# Designing a nanobody against a bacterial peroxiredoxin

The target was a bacterial thioredoxin-dependent peroxiredoxin.

Target sequence: MSVEIGKPFPRFALPNQDGKTVKLEDFAGKWLVLYVYPKDDTPGCTIQGKSFTASKADFDDANIAVVGVSEDDVTSHKSFCDKFSFTIDLLADTRHELLKAAGVGQSEWKGTLYWDRTTFVIDPSGVLRRTYLKVKPDGHEQALLKDIAELKAQA

Starting nanobody, numbered sequentially along the chain: QVQLVESGGGSVQAGGSLRLSCAASGTTLSDYFVGWFRQAPGKEREGVAALYEGGGRTYYADSVKGRFTVSLDNAKNTVYLQMNSLKPEDTALYYCAAAYEEFPGSLEVSEMDYWGQGTQVTVSA

Here is the predicted structure of the unmutated complex.
Amino acid sequence: MSVEIGKPFPRFALPNQDGKTVKLEDFAGKWLVLYVYPKDDTPGCTIQGKSFTASKADFDDANIAVVGVSEDDVTSHKSFCDKFSFTIDLLADTRHELLKAAGVGQSEWKGTLYWDRTTFVIDPSGVLRRTYLKVKPDGHEQALLKDIAELKAQA
Amino acid sequence: QVQLVESGGGSVQAGGSLRLSCAASGTTLSDYFVGWFRQAPGKEREGVAALYEGGGRTYYADSVKGRFTVSLDNAKNTVYLQMNSLKPEDTALYYCAAAYEEFPGSLEVSEMDYWGQGTQVTVSA
């Protein structure tokens, strides 16, 4: 399955690093940045988590929630968040329900599949407005703030 | 923007030692998978040694294990390659590189996101 710009984003109900269920509906009325990353406690994923944590005030001021997701479990997410003091939710998609429903691509490295670094921008009505494929972490948070400001202006 | 600048290359006789340095700007190297690659004349570029400081992991090519050591100085934001017991076959242009992704056993050229310009190492018999 895949997602399409201008269509509702797939529903999800997934535990965060504290075991609390987080749902797409929790973000009604806000813009949502849902970023997919391959694996906890690795370079790119750490850079992204640090960047979004450092920019949290800017996202809050713009009424944008930021949430990460990977196939790692709740315990892994908790350790990762604690190690680097992340202030964002990381969702555990251990059964790949959201990853598959959202059509997230996979890349192979020495016989192992990894979920591609992907970002979805979802508007306050739950509609997908942008997809960023094979994201490079440096500067991505600033690009999102700029792009979402432009999307808001198109009302 | 990440910039990587290598130094410390030169000429040395077989059995000698050299230490290469790679200073970074625009980022914190401990957040990256960072290391050293080399390209000998007429050969493809190959991985030599790398580390991810944040995860406490290091990687070495078999041909350099026991002779080369990769390390990172966080205060100077600099990755080093200490090369001991150098051999003529170590002659190459040595590159510093950094990546967002750390896959197990990953000394792969195609997976690096940033590259330095290289520093020449020549080992004479």
């Amino acid at each position: 399955m895949s997602v399409e710009i201008g269509k509702p984003f797939p529903r999800f109900a997934l535990p965060n690093q504290d075991g609390k269920t987080v749902k797409l509906e929790d973000f009604a009325g806000k813009w949502l940045v849902l970023y997919v990353y391959p694996k906890d406690d690795t370079p790119g994923c750490t850079i992204q988590g640090k960047s979004f944590t450092a920019s949290k005030a800017d996202f809050d001021d713009a009424n944008i929630a930021v949430v990460g997701v990977s196939e790692d479990d709740v315990t892994s997410h908790k350790s990762f968040c604690d190690k680097f003091s992340f202030t964002i939710d990381l969702l555990a998609d251990t059964r790949h329900e959201l990853l598959k429903a959202a059509g997230v691509g996979q890349s192979e490295w020495k016989g192992t599949l990894y979920w591609d670094r992907t970002t979805f921008v979802i508007d306050p009505s739950g509609v997908l407005r942008r997809t960023y494929l094979k994201v490079k972490p440096d500067g991505h948070e600033q690009a999102l703030l700029k792009d979402i400001a432009e999307l808001k202006a198109q009302a | 923007q990440v910039q990587l600048v290598e130094s410390g290359g030169g000429s040395v006789q077989a059995g000698g030692s050299l230490r290469l340095s790679c200073a970074a700007s625009g980022t914190t190297l401990s957040d990256y998978f960072v290391g050293w690659f080399r390209q000998a004349p007429g050969k493809e570029r190959e991985g030599v040694a790398a580390l991810y400081e944040g995860g406490g992991r290091t990687y070495y090519a078999d041909s350099v294990k026991g002779r080369f050591t990769v390390s990172l100085d966080n205060a100077k934001n600099t990755v080093y390659l200490q090369m001991n017991s150098l051999k003529p076959e170590d002659t190459a242009l040595y590159y510093c590189a950094a990546a967002y992704e750390e896959f197990p056993g990953s000394l792969e050229v195609s997976e690096m996101d940033y590259w330095g310009q290289g520093t020449q190492v020549t080992v004479s018999a």

Every structure, gain, loss and tie described here was computed rather than measured.

## 1. G54→N, G55→T, A99→G

The mutant with G54→N and G55→T in CDR2 and A99→G in CDR3 was predicted to bind better than the start and became the running best. N54 kept a backbone hydrogen bond to target K83 and added contact with target F84, while T55 and G99 only grazed the surface. Binder E108 lost its salt bridge to target K110. The added packing may have helped, but no edit was tested alone.

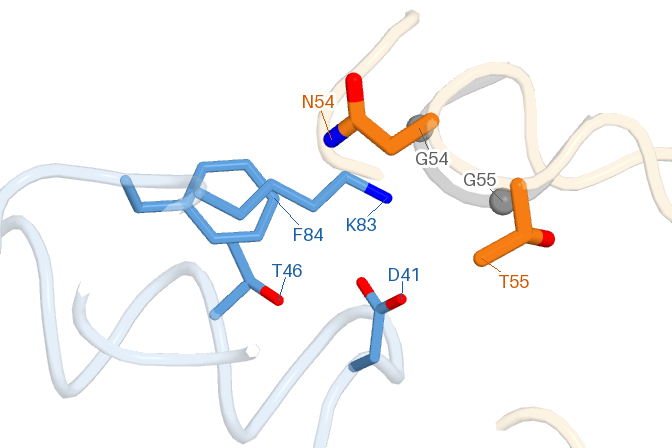
G54→N and G55→T near target D41, K83 and F84, with old side chains gray, new ones orange and target residues blue. The close-ups each come from a single predicted structure, whose polar contacts are dashed; the text counts only contacts that most of the models share.

## 2. Y100→L, Y114→R

With Y100→L and Y114→R in CDR3, predicted binding was much weaker than for the running best. Binder Y100 had lain against target I47, K136, P137 and D138. Of these, leucine kept only P137, although the backbone hydrogen bond to target G44 survived. Binder positions 32, 100 and 114 all lost hydrogen bonds to target D138.

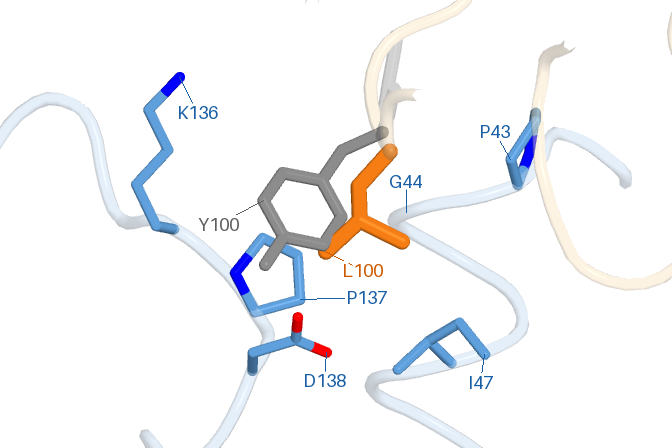
Y100→L beside target G44, I47, P137 and D138.

## 3. D31→Y, E101→A

Combining D31→Y in CDR1 with E101→A in CDR3 came out far behind in the prediction. Binder D31 and E101 had formed salt bridges with target K50 and R117, respectively. Removing both acids plausibly spoiled the charge match, but the mutant could not be placed reliably on the target.

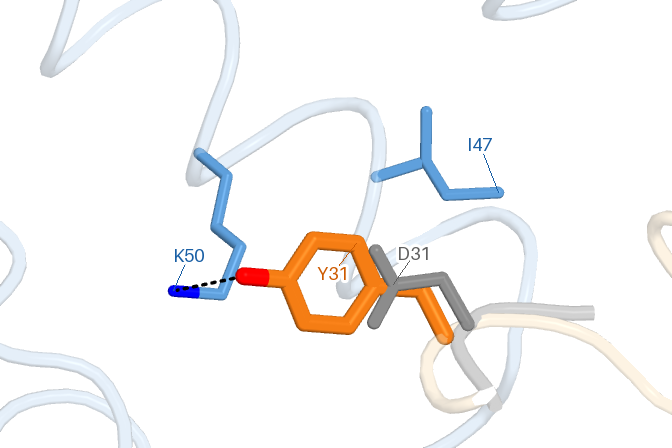
D31→Y with target I47 and K50.

## 4. N54→F, G99→V, F103→K

The mutant carrying N54→F, G99→V and F103→K was expected to be a much weaker binder. In CDR3, F103 had rested against target W109 and Y114, an aromatic surface that a charged lysine may suit poorly. No dependable binding arrangement emerged, and the added bulk at 54 or 99 could also have been responsible.

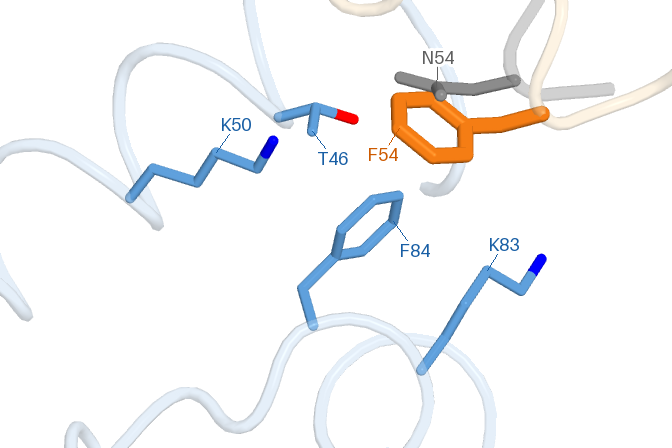
N54→F with target T46, K50, K83 and F84.

## 5. D31→E, F33→M, Y114→F

The binder edits D31→E, F33→M and Y114→F left predicted binding about unchanged, and the running best stood. Glutamate preserved the salt bridge to target K50, and methionine, like phenylalanine, only brushed target P43. Binder F114 lacked the hydroxyl that had bonded to target D138. That bond may have been dispensable, or offset by a new contact between binder E102 and target T42.

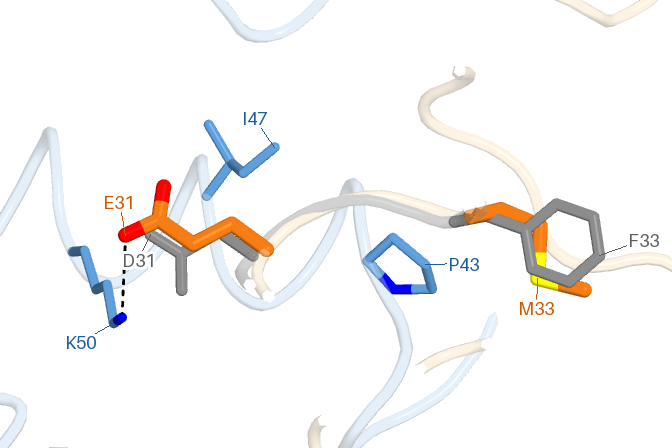
D31→E and F33→M near target P43, I47 and K50.

## 6. N54→G, Y100→Q, F103→W

Together, N54→G, Y100→Q and F103→W gave weaker predicted binding. Glycine gave up contact with target F84, but glutamine kept tyrosine's packing partners and bonded to the backbone of target D138, while tryptophan still met target W109 and Y114. These modest differences did not clearly explain the decline.

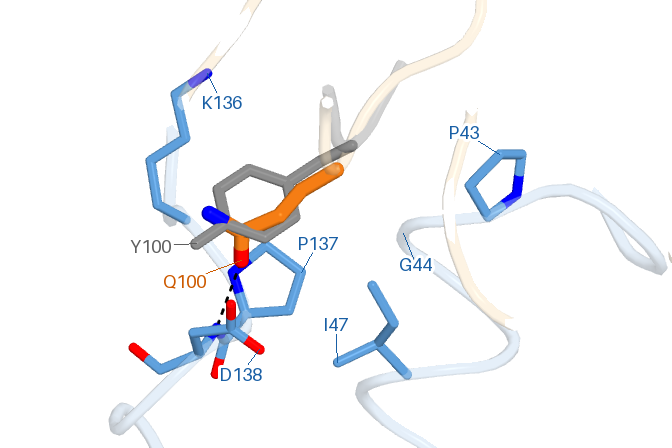
Y100→Q among target I47, K136, P137 and D138.

## 7. F33→V, F103→Y

The mutant with F33→V and F103→Y was predicted to bind worse. Valine in CDR1 made firmer contact with target P43, and tyrosine retained target W109 and Y114. Binder G105 lost its backbone hydrogen bond to target K110. The contacts left the cause uncertain.

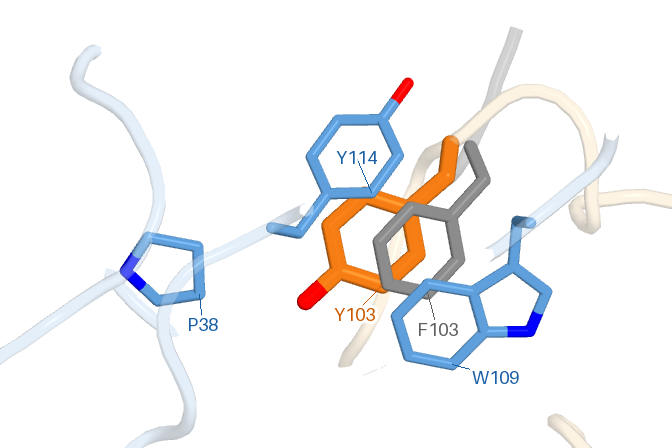
F103→Y beside target P38, W109 and Y114.

## 8. F103→W, P104→K

Pairing F103→W with P104→K in CDR3 came out behind in the prediction. Tryptophan additionally reached target P38 and lysine leaned on target W109, but hydrogen bonds from binder R57 to target D41 and binder G105 to target K110 disappeared. A larger ring or the loss of a rigid proline may have shifted the loop.

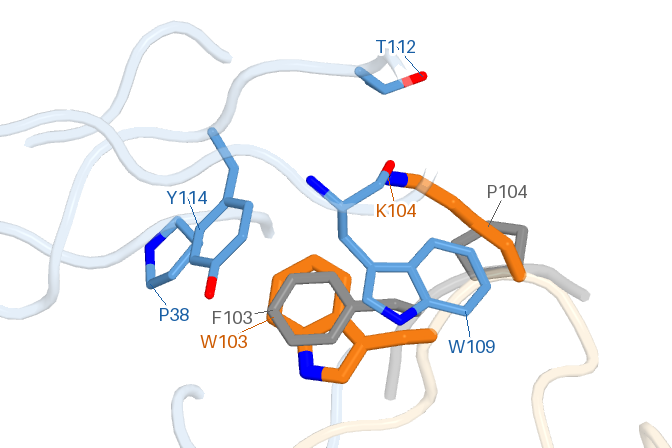
F103→W and P104→K near target P38, W109 and Y114.

## 9. F33→L, F103→Y

With F33→L and F103→Y, predicted binding was stronger, and both edits joined the running best. Leucine only skimmed target P43, and tyrosine stayed against target W109 and Y114. Target K110 regained its salt bridge with binder E108 while losing its bond to binder G105. This mutant differed from mutant 7 only at position 33, so leucine was favored over valine there, perhaps because it branches farther from the backbone. Tyrosine's own contribution was not isolated.

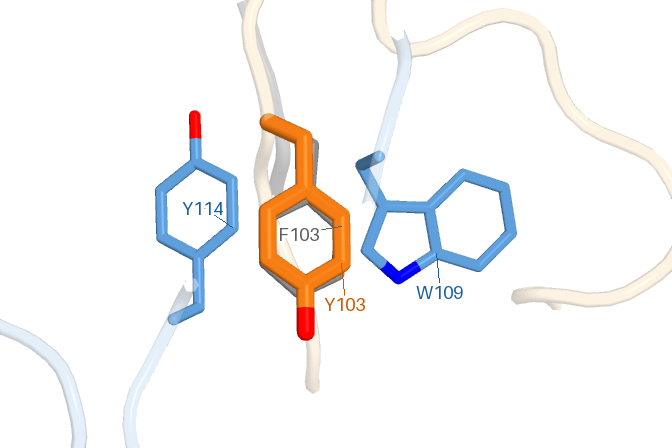
F103→Y with target W109 and Y114.

## 10. R57→N, D113→K

R57→N in CDR2 and D113→K in CDR3 put the mutant far behind the new running best in the prediction. Binder R57 had bonded to the backbone of target D41, and binder D113 had formed a salt bridge with target K136. Reversing that charge could have caused repulsion, though the modelled complex was too uncertain to show it.

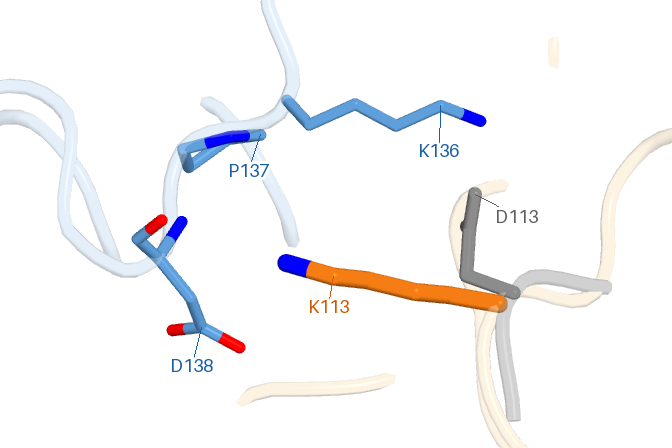
D113→K, with the mutant overlaid on the earlier design's pose, near target K136, P137 and D138.

## 11. Y52→F, Y100→I

The mutant bearing Y52→F and Y100→I was predicted to bind much worse. In CDR2, phenylalanine still covered target T42 and P43 but had no hydroxyl to bond with target T46. Isoleucine lost target I47 and D138. Either loss, or both, could have mattered.

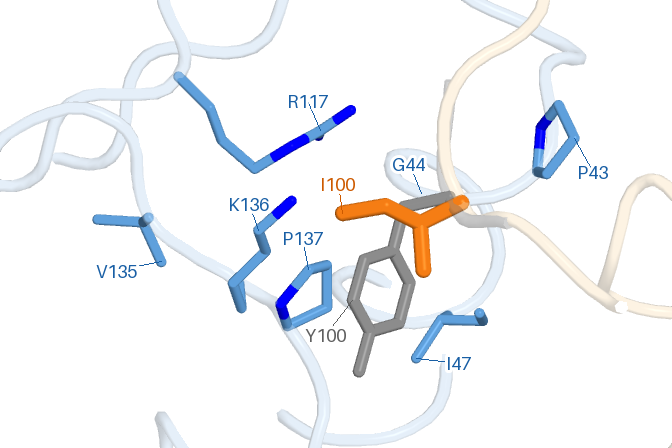
Y100→I among target G44, I47, K136 and P137.

## 12. Y100→M, Y114→T

Y100→M with Y114→T was expected to make a weaker binder. Methionine still reached target I47, P137 and D138, but no longer K136, and threonine made no lasting contact. Target D138 again lost its hydrogen bonds to binder positions 32, 100 and 114. The drop was smaller than in the mutants with leucine or isoleucine at 100, possibly because the longer methionine preserved more packing.

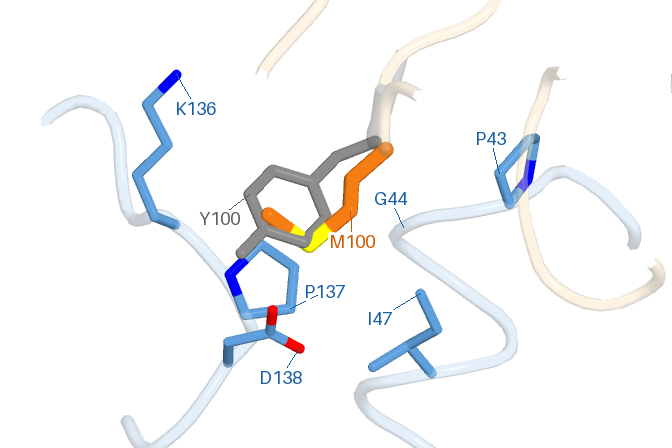
Y100→M beside target I47, K136, P137 and D138.

## 13. N54→L, D113→L

After N54→L and D113→L, predicted binding was far weaker. Leucine could not replace the salt bridge from binder D113 to target K136, and no trustworthy placement was found. Both mutants lacking D113 fared this way, suggesting that the acid mattered, although each carried another edit.

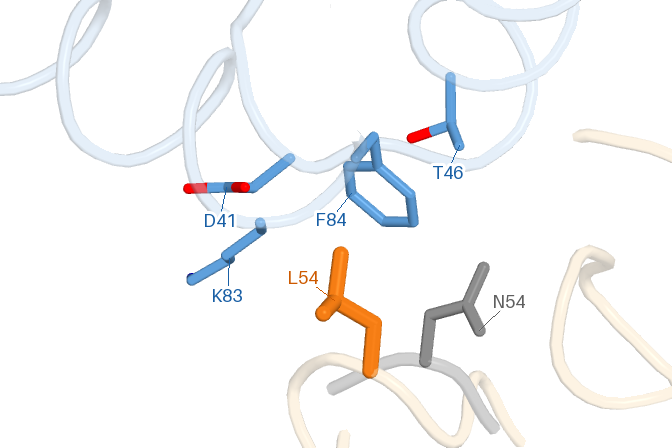
N54→L with target D41, T46, K83 and F84.

## 14. N54→R, Y114→N

The nanobody with N54→R and Y114→N was predicted to bind worse. Arginine kept contact with target F84 but brought a positive charge near target K50, which lost its packing against binder D31. Binder N114 did not maintain the bond to target D138. Repulsion was a plausible contributor.

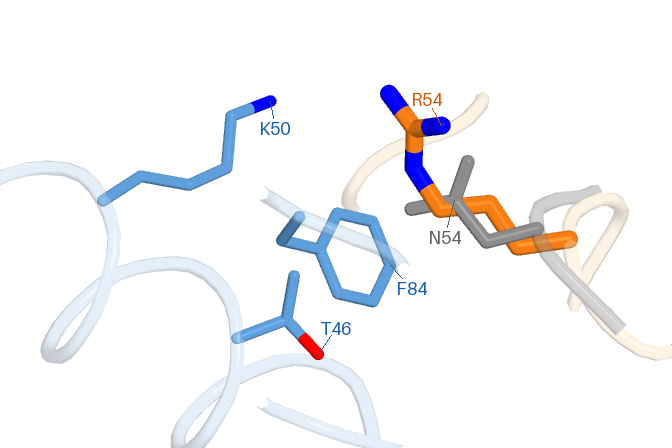
N54→R near target T46, K50 and F84.

## 15. L33→F, Y52→H

L33→F combined with Y52→H came out far behind in the prediction. Phenylalanine settled against target P43, and histidine retained target T42 and P43 but missed the hydrogen bond to T46. Mutant 11 had shared both that loss and a large decline, pointing to a role for the hydroxyl of binder Y52.

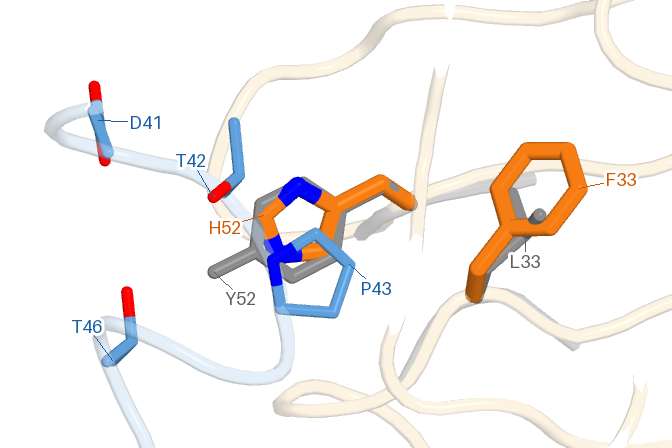
Y52→H and L33→F beside target T42, P43 and T46.

## 16. Y100→H, Y103→E

With Y100→H and Y103→E, the mutant was expected to be a far weaker binder. Histidine lost target I47 and D138, while glutamate had no stable hold on target W109 or Y114. Binder D31 also slipped off target I47. A smaller ring and an acid apparently could not cover what the two tyrosines had.

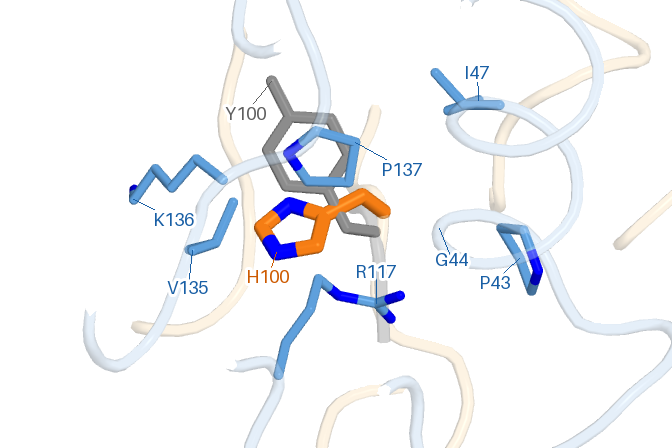
Y100→H among target G44, I47, K136 and P137.

## 17. D31→Q, Y32→R

D31→Q and Y32→R in CDR1 made predicted binding much weaker. Both original residues had touched target I47, with D31 also pairing with target K50 and Y32 bonding to target D138. The mutant's position on the target was unresolved, but removing an acid and adding a base near K50 was probably unfavorable.

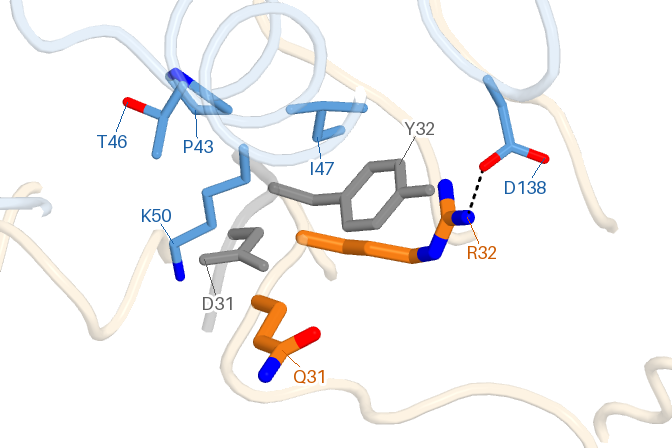
D31→Q and Y32→R with target I47, K50 and D138.

## The final design and the target's preferences

Mutant 9 was the overall best, carrying F33→L, G54→N, G55→T, A99→G and F103→Y. It was predicted to bind far better than the start, with a confidently modelled interface.

Final sequence: QVQLVESGGGSVQAGGSLRLSCAASGTTLSDYLVGWFRQAPGKEREGVAALYENTGRTYYADSVKGRFTVSLDNAKNTVYLQMNSLKPEDTALYYCAAGYEEYPGSLEVSEMDYWGQGTQVTVSA

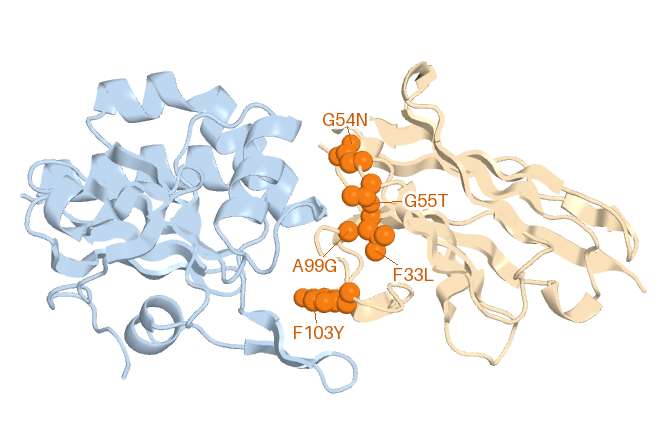
The whole final complex, with the target pale blue, the binder pale orange and side chains that differ from the start as orange spheres.

Because edits came in groups, most preferences at single positions were inferred. The predictions favored tyrosine at binder 100, spanning target I47 and K136 to D138; tyrosine at 52, covering target T42 and P43 and bonding to T46; and tyrosine or phenylalanine at 103 against target W109 and Y114. Around these rings, they favored acids at binder 31, 101 and 113, facing target K50, R117 and K136, with glutamate also tolerated at 31. Leucine was preferred to valine at binder 33. In the best design, binder N54 met target K83 and F84, R57 bonded to target D41, and Y32 and Y114 bonded to target D138.

The predictions disfavored mutants that removed those acids, put positive charge near the target's lysines, replaced binder Y52 or Y100, or placed a charged residue or tryptophan at binder 103.